Side-chain swaps in a nanobody against prefoldin subunit beta

The target is prefoldin subunit beta from Methanosphaera sp.

Target sequence: MDIQQNVQEQLNQFQQVQQQAQSIAMQKQTVSLQINEAKKALDELSKTNDDQEVYKTAGPLLIKTTKAESEAELKDNIEMLEIRQKTIEKQEKRISSRLEELQTSLKTAMSQIQQ

Starting nanobody, numbered sequentially along the chain: QVQLQESGGGVVGPGGSLRLACAFSGRTSEISPMAWFRQTPGEERDFVAAINPSGTQTSYGDFVEGRFTITRDNAKNTVNLQMNFLKPEDTADYYCAARNRYSTSPEFAYWGQGTQVTVSS

This is the structural model for those sequences.
Amino acid sequence: MDIQQNVQEQLNQFQQVQQQAQSIAMQKQTVSLQINEAKKALDELSKTNDDQEVYKTAGPLLIKTTKAESEAELKDNIEMLEIRQKTIEKQEKRISSRLEELQTSLKTAMSQIQQ
Amino acid sequence: QVQLQESGGGVVGPGGSLRLACAFSGRTSEISPMAWFRQTPGEERDFVAAINPSGTQTSYGDFVEGRFTITRDNAKNTVNLQMNFLKPEDTADYYCAARNRYSTSPEFAYWGQGTQVTVSS
Repeated sequence: MDIQQNVQEQLNQFQQVQQQAQSIAMQKQTVSLQINEAKKALDELSKTNDDQEVYKTAGPLLIKTTKAESEAELKDNIEMLEIRQKTIEKQEKRISSRLEELQTSLKTAMSQIQQ
Repeated sequence: QVQLQESGGGVVGPGGSLRLACAFSGRTSEISPMAWFRQTPGEERDFVAAINPSGTQTSYGDFVEGRFTITRDNAKNTVNLQMNFLKPEDTADYYCAARNRYSTSPEFAYWGQGTQVTVSS
């Protein structure tokens, strides 16, 4: 087998996994921001009176709702986002391990060329 | 207190289908997302699927690959997992779980006893 061709193949795999790592990092950042925004909204809502008027957007409309309904919706959203966050973190760990394996293999293959 | 009871496990051949059900009762107002997990002996539990209280948002583990569908029927107090195109790797104990709506912990607080799914050739 051609050792230089093996190096090129491992380099291509490394670059592909690197792109996947960037995509996962962007998804992780987006989910984290969404969680923080929802928690901030829930925190502000907790400072209001139980009978205070609360409005939500529905496209171009503002629709009156209740504090209780808004709290339930925000809590639901946070909980589902937290589940998604754990899934993304698991994927991120797998991709990081894959990168470390490919980096080690690439170093070994390159050292064989330079002997 | 919240009680969860799984059913619908069994033995099927590769490519087969099973439908798991989880009946929940007790203080159901404390329940928020419900989920399915699975476990093989000696391994940590794997996340399978989750569904929010209204049934409008779902999440799936990466190994599901579009083969499973989680649904929720609040009128019957059940959560179901439709499992299609089953593989031997899907053999496990399947657990229904629920998170406490009023807890600040992201951990699932309520668990059923599990139902066995076996996929054999």

All structures and binding outcomes here are computed predictions, and none has been measured in an experiment.

Mutant 1. Binder Pro106 grazes target Glu82, and its CDR3 neighbour Glu107 forms a salt bridge with target Lys86. What does Pro106→Trp/Glu107→Trp do?

Result: Predicted binding is essentially unchanged, so the starting design remains the parent, the best design so far. Trp107 packs against target Lys86, which Trp106 only brushes. Binder Ala50 leaves target Ile83, while binder Glu44 and Asp62 gain salt bridges to target Lys90 and Arg84, respectively. Gains and losses may cancel.

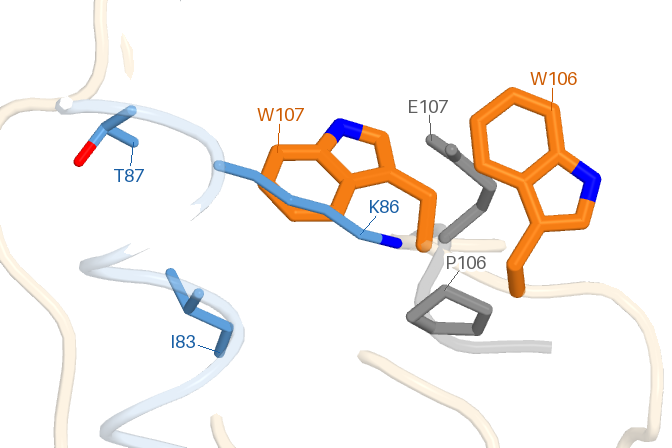
Pro106→Trp/Glu107→Trp, with old side chains gray, new ones orange, and target Ile83, Lys86 and Thr87 blue. The close-ups each come from a single predicted structure, whose polar contacts are dashed; the text counts only contacts that most of the models share.

Mutant 2. Ser32 in CDR1 hydrogen-bonds to target Asp76 and Glu79, and Gln57 in CDR2 to target Asn77. How does Ser32→His/Gln57→Tyr fare?

Result: It ranks far worse than the parent, with no reliable binding pose. The rings may be too bulky to reproduce those hydrogen bonds.

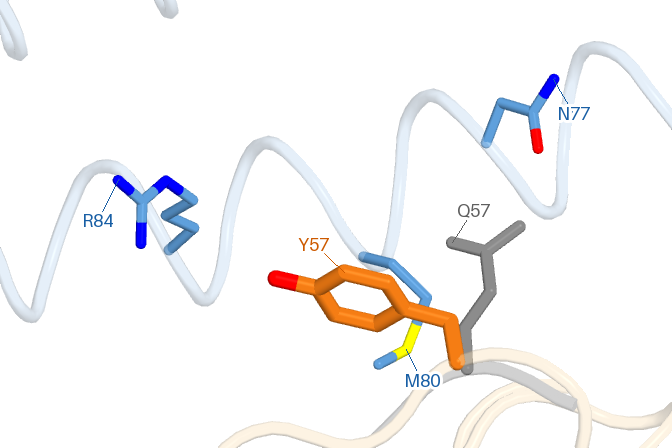
Gln57→Tyr, overlaid on the parent's pose, with target Asn77, Met80 and Arg84.

Mutant 3. Binder Asn52 rests on target Met80, which binder Ile51 and Ser59 skim. Binder Phe108 rests on target Ile83, also skimmed by Ser59. What follows from Ile51→Thr/Asn52→Leu/Ser59→Thr/Phe108→Val?

Result: Predicted binding is greatly reduced, and the nanobody's placement is uncertain. Valine may cover target Ile83 less well than phenylalanine, but the swaps cannot be judged separately.

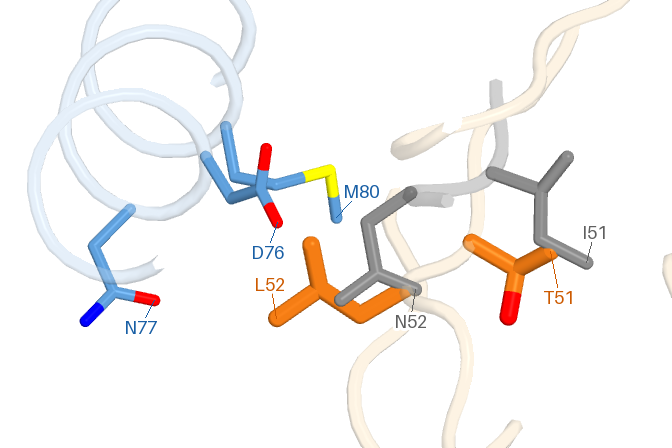
Ile51→Thr/Asn52→Leu beside target Asp76, Asn77 and Met80.

Mutant 4. Binder Pro53 lies against target Asp76. Binder Arg99 lies along target Glu79 and pairs with target Glu82, while binder Glu107 pairs with target Lys86. What about Pro53→Ala/Arg99→Leu/Glu107→Asp?

Result: The mutant comes out about level, and the parent stays. Ala53 and Leu99 make no lasting contact, but Asp107 keeps the bridge to target Lys86. Binder Arg101 gains a salt bridge to target Glu79, perhaps compensating for the lost arginine.

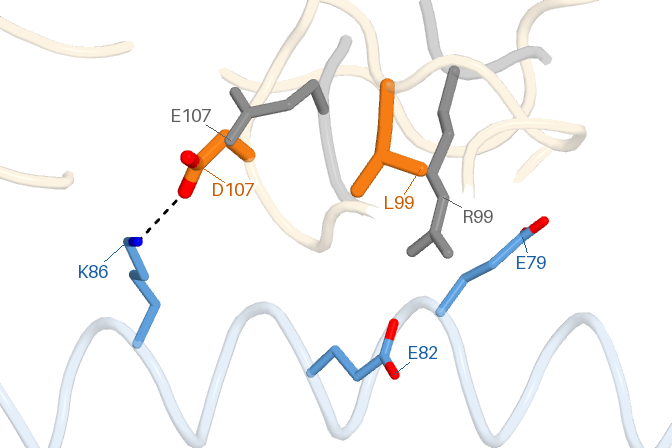
Arg99→Leu/Glu107→Asp with target Glu79, Glu82 and Lys86.

Mutant 5. Again binder Pro53 starts on target Asp76, and binder Arg99 on target Glu79 and Glu82. Where does Pro53→Gly/Arg99→Leu rank?

Result: It ranks worse and lacks a dependable pose. The contacts do not explain why it differs from mutant 4, which also carries Leu99.

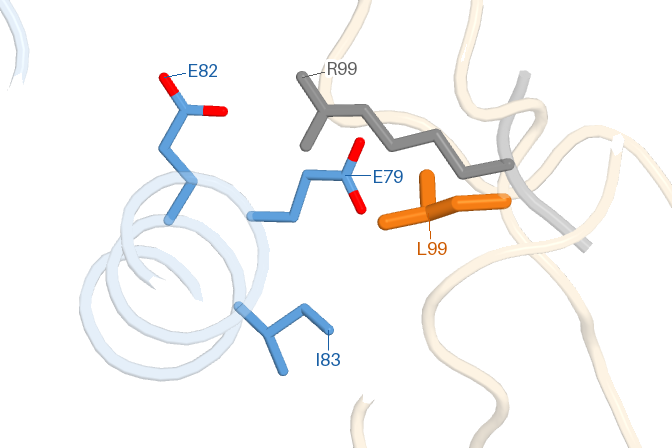
Arg99→Leu near target Glu79, Glu82 and Ile83.

Mutant 6. Binder Thr58 just reaches target Met80, and binder Arg99 bridges to target Glu82. What is the effect of Thr58→Trp/Arg99→Asn?

Result: Predicted binding is reduced, with no settled pose. Short, neutral asparagine cannot form the salt bridge, which may matter, as may the tryptophan's bulk.

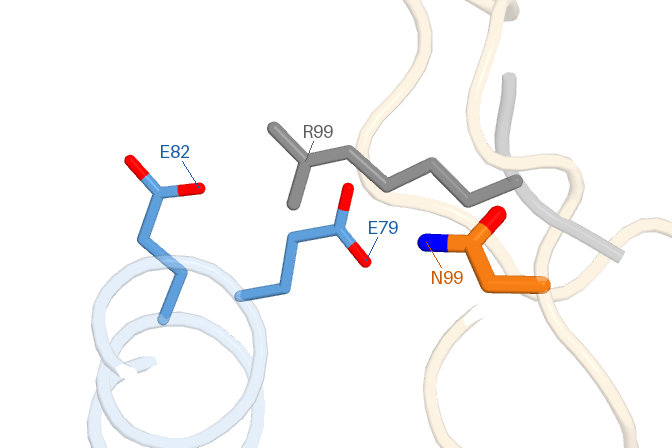
Arg99→Asn with target Glu79 and Glu82.

Mutant 7. Target Glu82 meets both binder Arg99 and, faintly, binder Pro106. How does Arg99→Tyr/Pro106→Val compare with the parent?

Result: It comes out far behind in the prediction and cannot be placed reliably. Losing a positive charge and proline's restraint on the loop together is a possible cause.

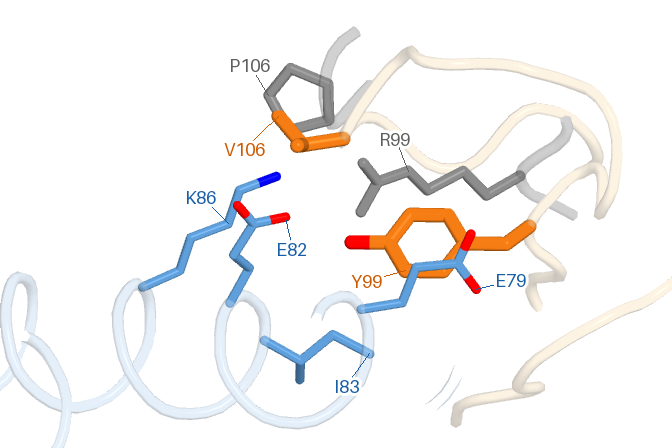
Arg99→Tyr/Pro106→Val beside target Glu79, Glu82, Ile83 and Lys86.

Mutant 8. Binder Pro53, Gln57 and Arg99 engage target Asp76, Asn77 and Glu82, respectively, while binder Asn100 has no steady partner. What happens with Pro53→Gly/Gln57→Leu/Arg99→Leu/Asn100→Asp?

Result: The modelled interface deteriorates sharply, leaving no trustworthy pose. Beyond the swaps of mutant 5, this removes a hydrogen-bonding amide and adds negative charge, probably a poor match for an acidic patch.

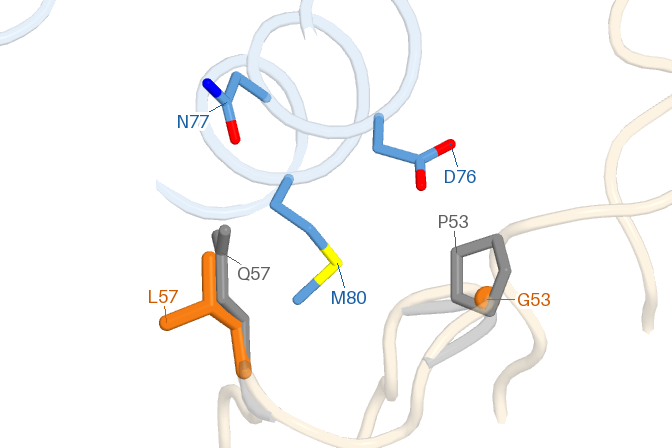
Pro53→Gly/Gln57→Leu, overlaid on the parent's pose, with target Asp76, Asn77 and Met80.

Mutant 9. Binder Tyr102 has no stable contact, whereas binder Phe108 sits against target Ile83. What does Tyr102→Arg/Phe108→Asn do?

Result: It ranks far worse, and its pose is unresolved. As in mutant 3, the likely cost is hydrophobic packing against target Ile83, though neither mutant isolates position 108.

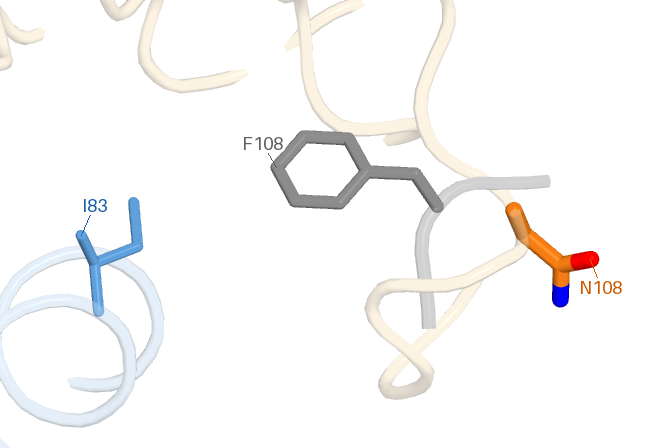
Phe108→Asn next to target Ile83.

Mutant 10. Binder Arg99 and Arg101 form salt bridges with target Glu82 and Asp76, respectively. How does Arg99→Asn/Arg101→Glu fare?

Result: Predicted binding is much reduced, and no convincing pose emerges. Neither new side chain can pair with an acid, and the glutamate probably repels this part of the target.

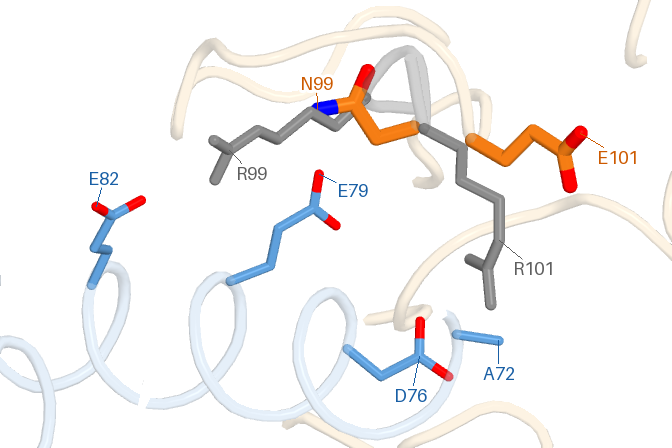
Arg99→Asn/Arg101→Glu with target Ala72, Asp76, Glu79 and Glu82.

Mutant 11. Binder Pro33 presses on target Glu79 and Ile83, and binder Pro53 on target Asp76. What comes of Pro33→Ala/Pro53→Gly?

Result: The modelled interface improves, and this mutant becomes the parent. Ala33 still packs against target Glu79 and adds a backbone hydrogen bond to it, while Gly53 holds no steady contact. Binder Arg99 now packs against target Ile83, and binder Pro106 against target Glu82. Alanine has the backbone NH that proline lacks, a plausible source of the gain, although glycine's flexibility may contribute.

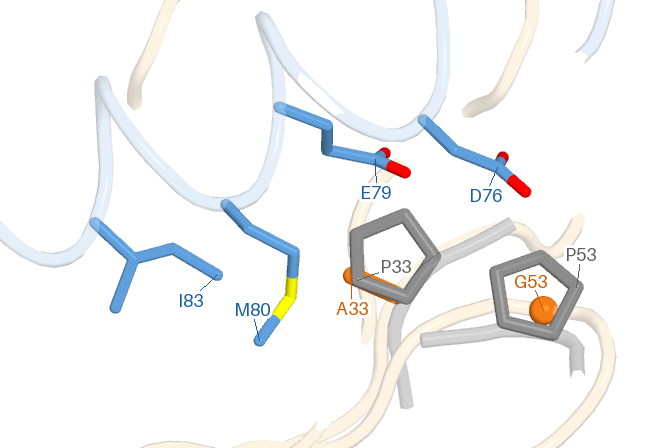
Pro33→Ala/Pro53→Gly with target Asp76, Glu79, Met80 and Ile83.

Mutant 12. In this parent, Ser32 hydrogen-bonds to target Glu79, Asn52 and more faintly Thr58 touch target Met80, and Glu107 pairs with target Lys86. Where does Ser32→His/Asn52→Val/Thr58→Glu/Glu107→Gln land?

Result: It falls far behind in the prediction, without a clear pose. His32, shared with mutant 2, may crowd the interface. Losing the charge at 107 seems an insufficient explanation, since mutant 1 tolerates that.

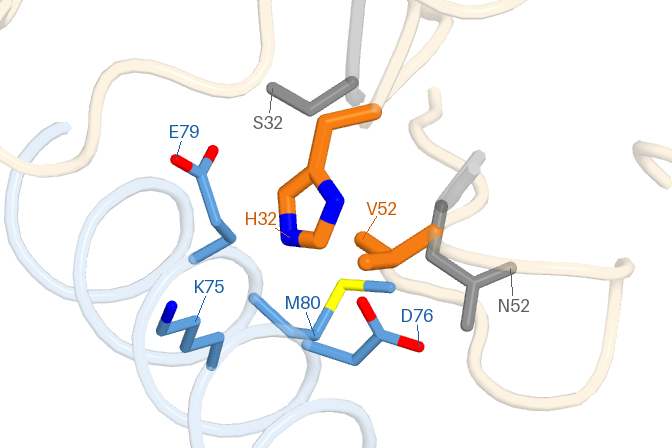
Ser32→His/Asn52→Val near target Lys75, Asp76, Glu79 and Met80.

Mutant 13. Binder Glu30 has no regular partner, binder Ser32 bonds to target Glu79, and binder Asn52 leans on target Met80. What about Glu30→Asp/Ser32→Gly/Asn52→Ser?

Result: Predicted binding is improved, and these swaps join the parent. Asp30 stays free, Gly32 grazes target Glu79, and Ser52 packs against target Asp76 and Met80. Target Asp76 also gains backbone and side-chain hydrogen bonds from binder Ser54 and a salt bridge from binder Arg101. Smaller residues may let the loops settle around it, outweighing the loss of binder Phe47's packing with target Thr87 and binder Arg99's bridge to target Glu79.

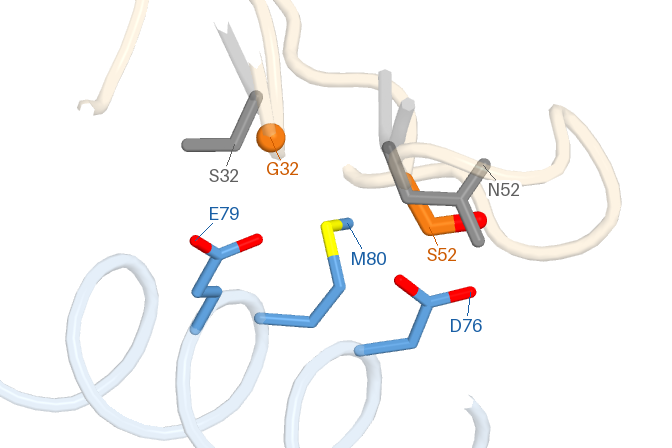
Ser32→Gly/Asn52→Ser beside target Asp76, Glu79 and Met80.

Mutant 14. Binder Ser52 touches target Asp76 and Met80, binder Gln57 touches target Asn77 and Met80, and binder Arg101 pairs with target Asp76. How does Ser52→Phe/Gln57→Val/Arg101→Asp rank?

Result: It ranks far worse, with no credible placement. Crowding at 52, a missing hydrogen bond at 57 and charge repulsion at 101 could each contribute.

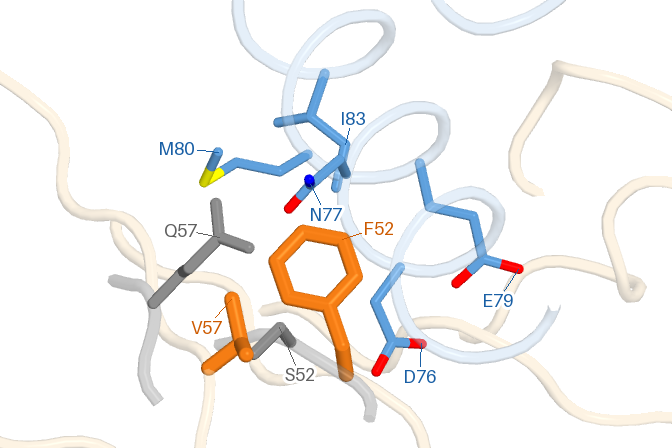
Ser52→Phe/Gln57→Val with target Asp76, Asn77, Glu79, Met80 and Ile83.

Mutant 15. Binder Gly53 and Tyr102 lightly touch target Asp76 and Lys75, respectively, while binder Ile31 and Thr104 make no lasting contact. What does Ile31→Val/Gly53→Lys/Tyr102→Ser/Thr104→Asp do?

Result: It comes out ahead in the prediction and replaces the parent. Lys53 only brushes target Asp76, and the other new residues have no steady partners. Binder Arg101, however, gains packing with target Lys75 and a salt bridge to target Glu79. The benefit may be indirect, through loop shape, and cannot be assigned to one swap.

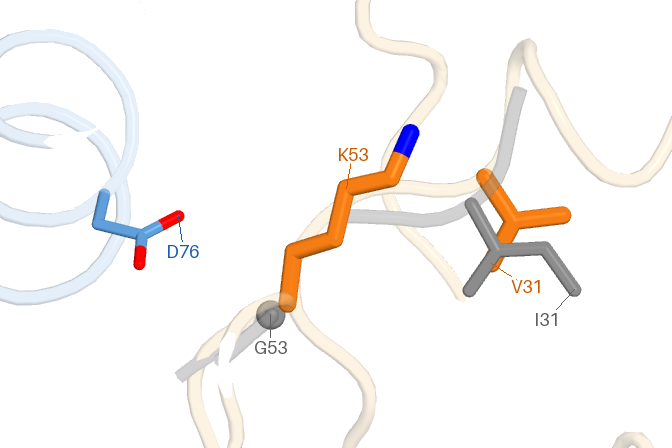
Ile31→Val/Gly53→Lys with target Asp76.

Mutant 16. Binder Ala50 sits on target Met80 and Ile83, and binder Ser54 hydrogen-bonds to target Asp76. Binder Arg99 and Arg101 between them bridge to target Asp76, Glu79 and Glu82. What follows from Ala50→Leu/Ser54→Arg/Arg99→His/Arg101→His?

Result: The modelled interface deteriorates, and the pose shifts. Leu50 packs against target Met80 and Arg84, and Arg54 bridges to target Asp76. His99 rests on target Glu79 and Ile83, and His101 hydrogen-bonds to that glutamate, but neither forms a salt bridge. Binder Arg45 and Asp46 release target Lys90 as binder Glu44 picks up target Arg94. The new contacts apparently fail to repay the lost ones, perhaps because histidine is shorter than arginine and mostly uncharged.

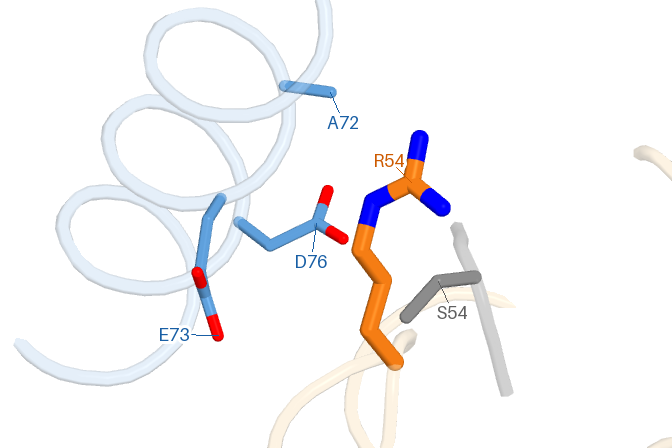
Ser54→Arg near target Ala72, Glu73 and Asp76.

Mutant 17. Binder Gly32, Ala33 and Arg99 all meet target Glu79, and binder Arg99 and Glu107 pair with target Glu82 and Lys86, respectively. How does Gly32→Ser/Ala33→Val/Arg99→Glu/Glu107→Met fare?

Result: Predicted binding is sharply reduced. Ser32 skims target Glu79, Val33 packs against target Glu79, Met80 and Ile83, and Met107 against target Glu82, Ile83 and Lys86. Yet the salt bridges at binder positions 99 and 107 vanish, as do the hydrogen bonds at 33 and 57, and Glu99 lies close to target Glu79. Added packing probably cannot offset this repulsion and the lost polar contacts.

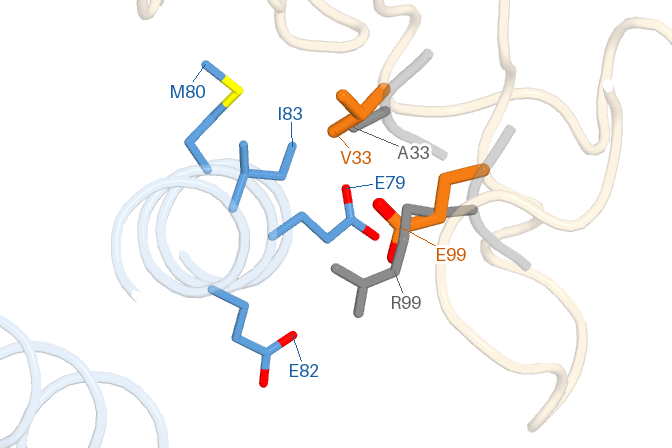
Ala33→Val/Arg99→Glu with target Glu79, Met80, Glu82 and Ile83.

The best design overall is mutant 15, which builds on mutants 11 and 13. It ranks far better than the start and has a confidently predicted interface.

Final sequence: QVQLQESGGGVVGPGGSLRLACAFSGRTSDVGAMAWFRQTPGEERDFVAAISKSGTQTSYGDFVEGRFTITRDNAKNTVNLQMNFLKPEDTADYYCAARNRSSDSPEFAYWGQGTQVTVSS

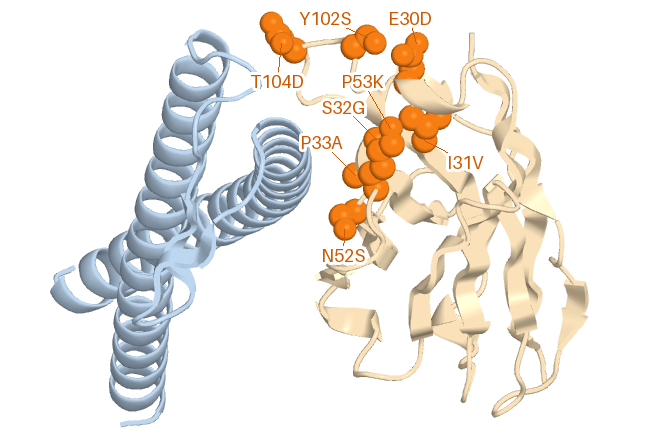
The final complex, with the target pale blue, the binder pale orange and side chains that differ from the start as orange spheres.

The predictions favor a binder that follows the changing chemistry of this helical surface. The acidic stretch of target Asp76, Glu79 and Glu82 suits arginines at binder positions 99 and 101. Hydrophobic target Met80 and Ile83 suit nonpolar binder Phe47, Ala50 and Phe108. Basic target Lys86 and Lys90 pair with binder Glu107 and Asp46, though aspartate or tryptophan at 107 also appears in mutants that hold level.

They also favor small binder residues at 32, 33 and 52, a free backbone NH at 33, and hydrogen bonds from Ser54 and Gln57 to target Asp76 and Asn77. Because swaps come in groups, the cautions are inferences: avoid rings at 32 or 52, a small or polar residue at 108, loss of the amide at 57, and especially negative charge at 99 or 101.